Interviewer: The target is an MBL fold metallo-hydrolase from Thermofilum.

Target sequence: MKLRYGDIVLTIEEEGVNINSEICIDVFKSTECKQHIYTRPIENTSQVMQLSPEERAETRGTRVRAFPCKPCIGNGETGGEATQSYLVKSQGFSIYFHGCRHMPCNLEGLQGEKIDILILKIGPENMSPEEASELVKTLKPALAVPLCHVPEDGHKFRDLASPYTQVVLSI

Starting binder sequence: MKKELKLIAISKDGDIEIQDLGDIENADAKDLLKLAKAFKKKGRRAIFDARYPDPEDPTKYKTHLFELNEDN

Designer: None of these binders has been made or tested; all structures and binding effects are predictions.

Interviewer: The first mutant is D15E+D20N+R51Y. Binder D15 hydrogen-bonds to the backbone of target K2, and D20 to target Y5. Binder R51 bonds to the backbone of target S162 and T165 and rests against Q166. Is the binder improved?

Designer: It appears not; predicted binding worsens sharply, and the mutant has no reliable placement on the target. Lengthening D15, neutralizing D20 or losing arginine's hydrogen-bond donors could each be responsible. The starting design remains the reference.

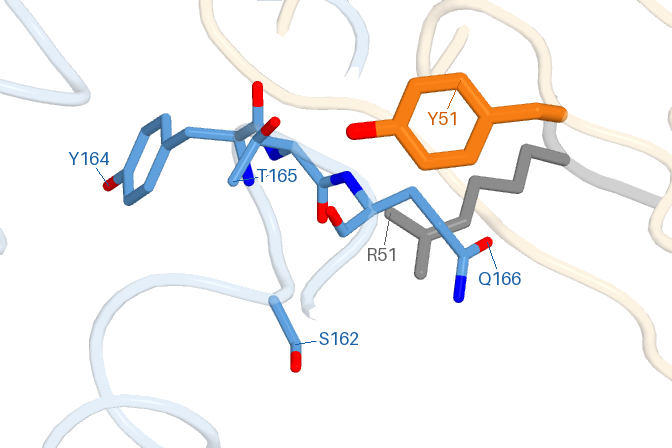
R51Y beside target S162, Y164, T165 and Q166, with the old side chain gray, the new one orange and target residues blue. Each close-up shows one of several predicted models, with close polar atoms joined by dashes; the text follows the consensus of the predictions, so the two can differ.

Interviewer: Binder K60, in a loop, lies against target P163 and Y164. In what direction, if any, would K60Y move binding?

Designer: Downward, by prediction, so lysine stays. Where the tyrosine would sit is uncertain. Lysine's slender, flexible chain may fit along those target rings in a way a bulky aromatic cannot.

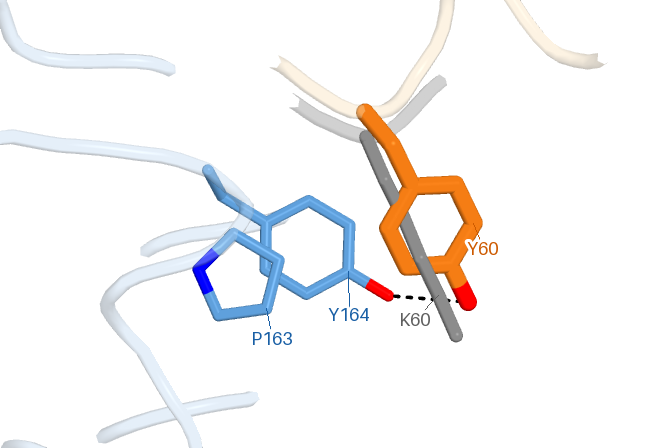
K60Y with target P163 and Y164.

Interviewer: Binder E17, on the second strand, rests against target R4. What would you anticipate from E17Q?

Designer: A decline in predicted binding, with no dependable model of the complex. Glutamine is about glutamate's size but uncharged, so attraction to the positive arginine probably matters. The reference keeps E17.

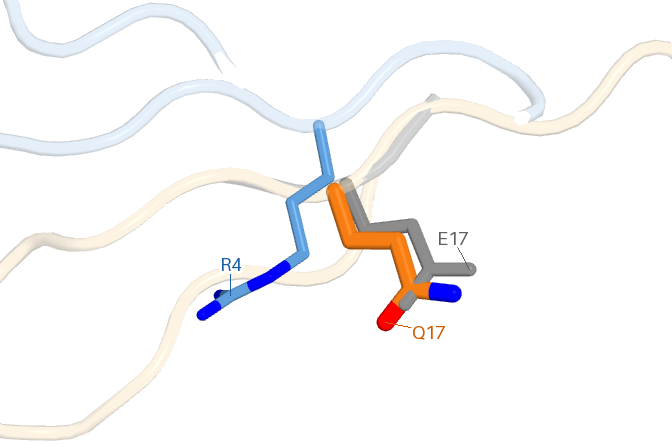
E17Q with target R4.

Interviewer: In K6I+D20Q+D49E, binder K6 grazes target Y5, A142 and L143, D20 bonds to target Y5, and D49 brushes target Q166. Is it correct that this mutant outperforms the reference?

Designer: No, it is predicted to underperform by a wide margin, and its contacts cannot be trusted. Losing the aspartate that bonds to target Y5 is a plausible cause, but the other edits could contribute. None is kept.

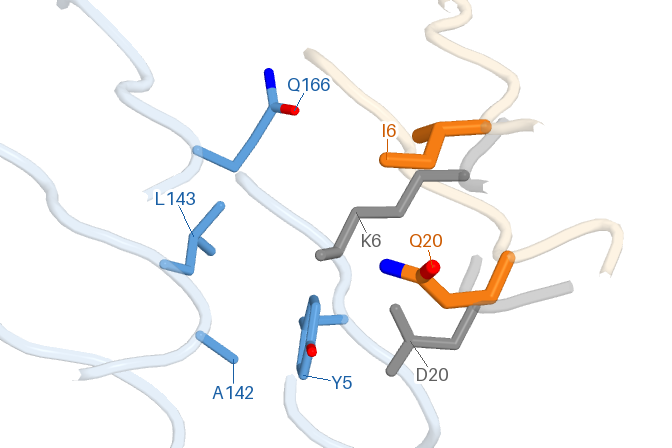
D20Q and K6I with target Y5, A142, L143 and Q166.

Interviewer: Binder N26 is a loop residue with no lasting target contact. Gain, loss or no change from N26D?

Designer: Essentially no change in predicted binding. The aspartate also stays clear of the target, so its charge presumably has little to act on. The reference keeps N26.

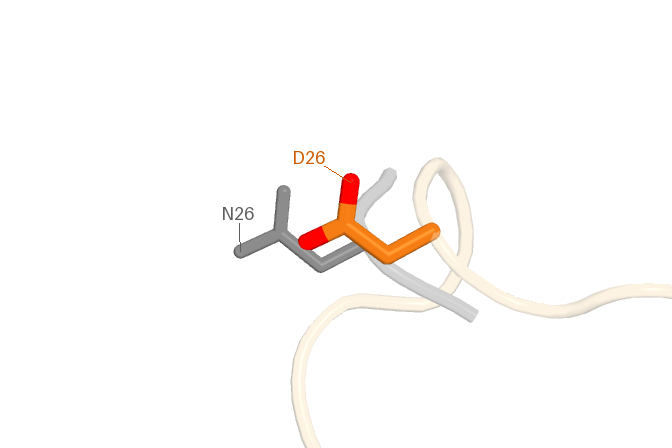
N26D, with no target residue near enough to draw.

Interviewer: On the binder's first strand, K6 skims target Y5, A142 and L143, and I8 skims target Q166. Binder E56, in a loop, makes no steady contact. Is the binder improved by K6R+I8Q+E56D?

Designer: It appears not; predicted binding is about the same. Binder R6 now lies against target A142 and bonds to its backbone, R6 and Q8 both bond to target Q166, and D56 stays clear. Meanwhile, binder Y61 stops packing against target P163 and Y164. Gains and losses may cancel, and the reference stands.

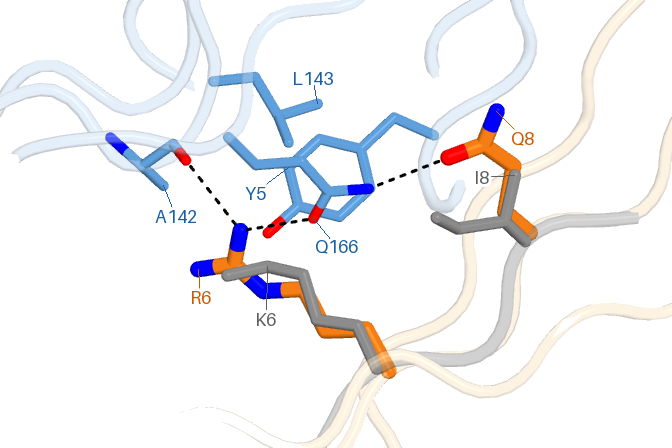
K6R and I8Q with target Y5, A142, L143 and Q166.

Interviewer: Binder D15 leans on target K2 and bonds to its backbone. Which way, if any, would D15Q move binding?

Designer: Steeply downward in the prediction, with no credible bound arrangement, so D15 stays. Glutamine is longer and neutral. Since the earlier mutant containing glutamate also fared badly, I suspect the site needs aspartate's short reach as well as its charge.

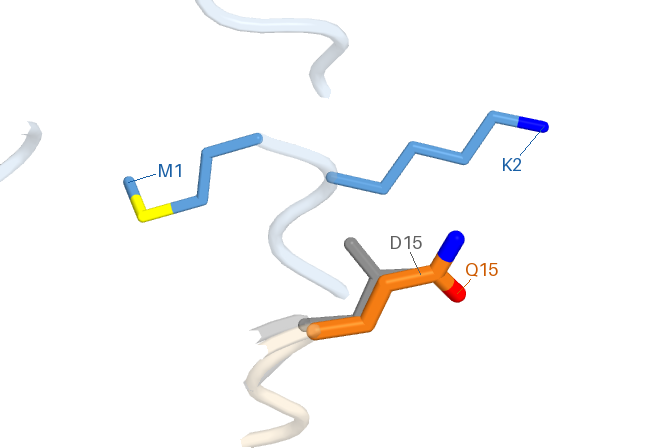
D15Q with target M1 and K2.

Interviewer: Binder I24 sits in a loop, without steady target contact. What would you expect from I24P?

Designer: An improvement in predicted binding, and this mutant becomes the reference. The proline makes no steady contact either, so the interface does not explain it. Proline restricts the backbone and might steady the loop following the second strand.

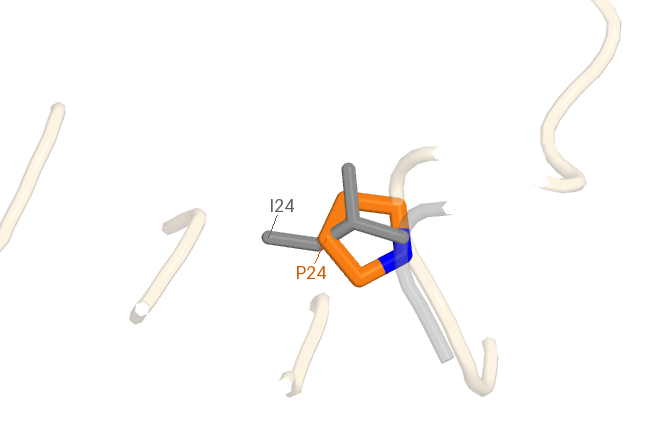
I24P, with no target residue close enough to show.

Interviewer: Take I8Q+D15H+E17L. Binder I8 grazes target Q166, D15 bonds to the backbone of target K2, and E17 lies against target R4. Would it be correct to say this beats the reference?

Designer: No, it is predicted to fall far short, without a trustworthy binding position, and is set aside. It removes negative charges facing the target's positive K2 and R4. That likely hurts, since single edits at binder positions 15 and 17 already do.

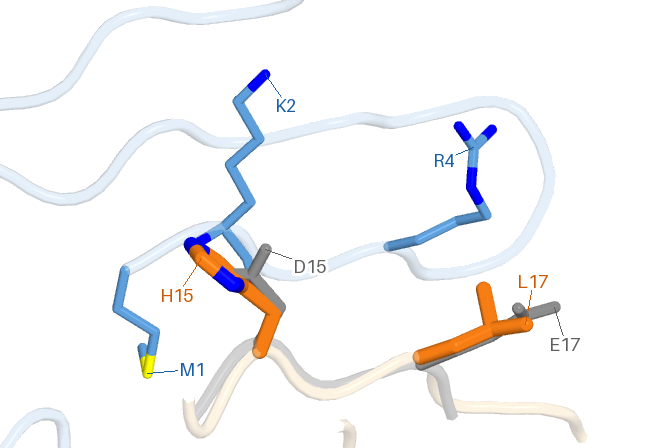
D15H and E17L laid onto the earlier design's pose, with target M1, K2 and R4.

Interviewer: Binder R44 and E70 are in loops and Y52 is on the third strand; none touches the target consistently. Gain, loss or no change from R44F+Y52V+E70A?

Designer: A predicted gain, and all three edits enter the reference. The new residues make no steady contact, while binder R51 loses its packing against target Q166, and Y61 against target P163. The contacts do not account for the gain. It may come from the binder's own fold, and no single edit can be credited.

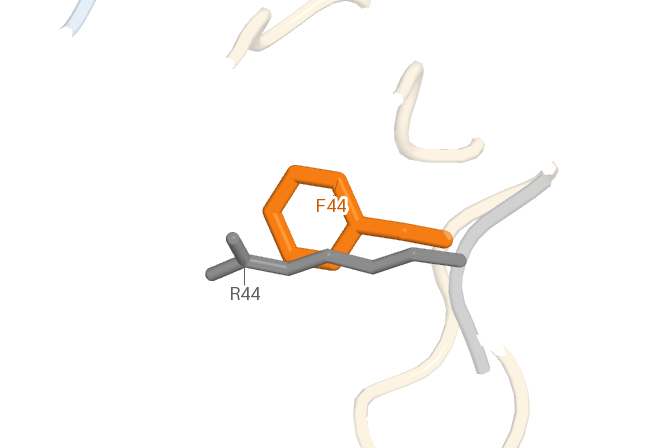
R44F, with no target residue within drawing range.

Interviewer: In this reference, binder K6 lightly touches target Y5 and Q166. Is the binder improved by K6R alone?

Designer: It appears not; predicted binding worsens, so the edit is left out here. The arginine bonds to the backbone of target A142, which does not explain a decline. An added hydrogen bond need not help, perhaps because the groups involved must give up water.

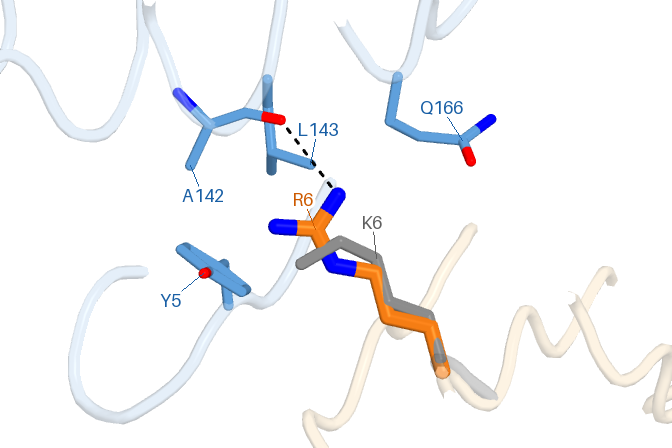
K6R with target Y5, A142, L143 and Q166.

Interviewer: Binder I8 only brushes target Q166. In what direction would I8Q alone move binding, if at all?

Designer: Downward, according to the prediction, even though Q8 bonds to target Q166 and binder R51 settles against that residue again. Isoleucine favors strands, so it may support the binder's sheet better than glutamine does. I8 stays.

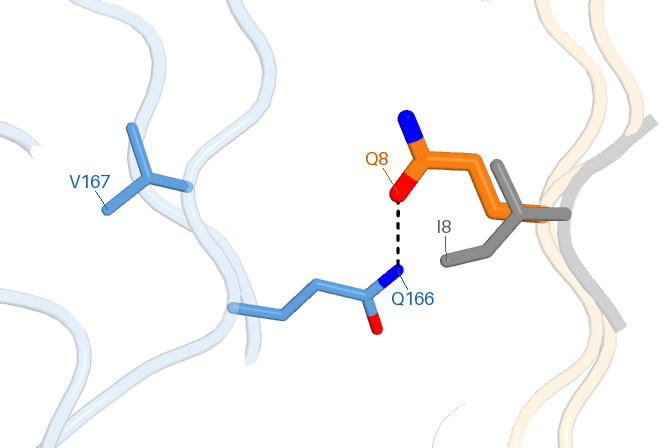
I8Q with target Q166 and V167.

Interviewer: Binder I16 packs against target M1 and L3, and I18 against target L3, Y5 and L143. Their backbones pair with the target strand, I16 at K2 and R4, and I18 at R4. Binder R51 bonds to the backbone of target S162 and T165. What would you anticipate from I16S+I18V+R51E?

Designer: A large predicted decline, leaving the binding position unresolved and the reference unchanged. Serine and valine offer less hydrophobic surface, and glutamate cannot donate hydrogen bonds to backbone carbonyls as arginine can. Any of these could contribute.

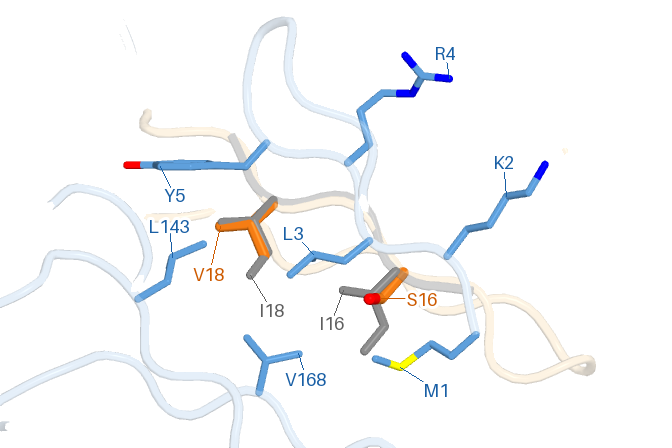
I18V and I16S laid onto the earlier design's pose, with target M1, K2, L3, R4, Y5, L143 and V168.

Interviewer: Binder G14 grazes target M1, D15 bonds to the backbone of target K2, and K60 rests on target P163 and Y164. Is it correct that G14A+D15N+K60M outperforms the reference?

Designer: No, its predicted binding is far poorer, with no convincing fit, so it is dropped. Asparagine keeps aspartate's size but loses its charge, which fits the suspected need for both at position 15. The alanine or methionine could also be costly.

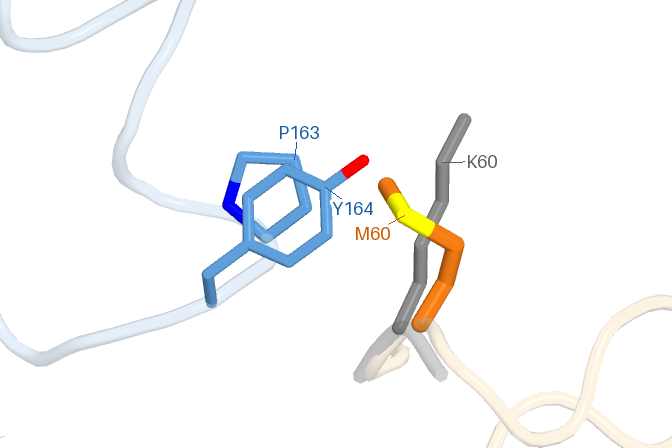
K60M laid onto the earlier design's pose, with target P163 and Y164.

Interviewer: Binder E4, on the first strand, and E56 have no steady target contact, while K6 skims target Y5 and Q166. Gain, loss or no change from E4I+K6R+E56D?

Designer: A predicted gain, making this the reference. Binder I4 and D56 stay clear of the target, R6 lies against target Q166, and binder D49 gains a hydrogen bond to Q166. Because K6R alone does worse, its effect seems to depend on the accompanying edits. I4 might firm up the strand, but that edit is never seen in isolation.

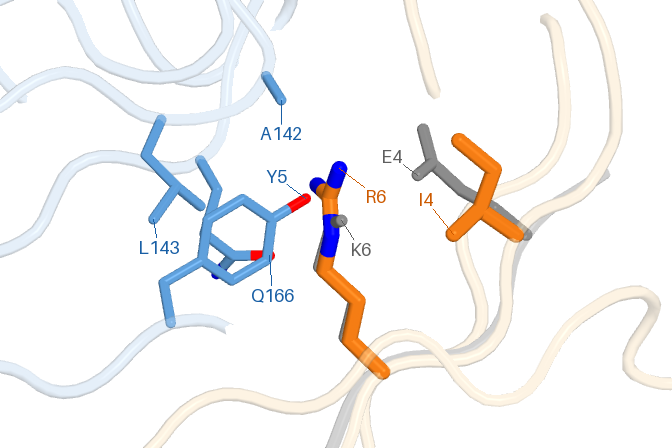
K6R and E4I with target Y5, A142, L143 and Q166.

Interviewer: Which design is best overall?

Designer: That one, carrying E4I+K6R+I24P+R44F+Y52V+E56D+E70A. It is predicted to bind far better than the start, with a confidently modelled interface.

Final sequence: MKKILRLIAISKDGDIEIQDLGDPENADAKDLLKLAKAFKKKGFRAIFDARVPDPDDPTKYKTHLFELNADN

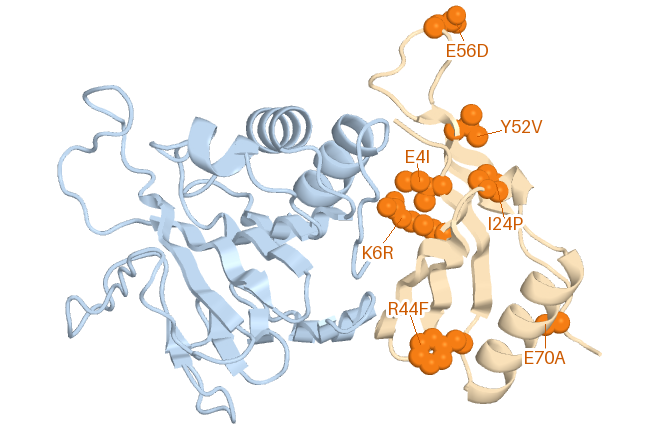
The whole final complex, with the target pale blue, the binder pale orange and side chains that differ from the start as orange spheres.

Interviewer: What does this target want from a binder?

Designer: The predictions favor a strand that pairs with the target's backbone at K2 and R4. On it, hydrophobic binder I16 and I18 cover target M1, L3, Y5 and L143. Acidic residues flank them: a short aspartate at 15 for target K2, glutamate at 17 for target R4, and aspartate at 20 for target Y5.

At the target's S162 to Q166 stretch, they favor binder R51 as a hydrogen-bond donor, a slender K60 against target P163 and Y164, and Y61's backbone bonded to target P163. Binder R6, D49 and R51 meet target Q166. The case for I16, I18, D20 and R51 rests on contacts and combined edits only.

The predictions argue against replacing D15, neutralizing E17, putting tyrosine at 60, or adding polar groups merely to gain a hydrogen bond. Every predicted improvement keeps the main contact residues and includes edits away from the interface.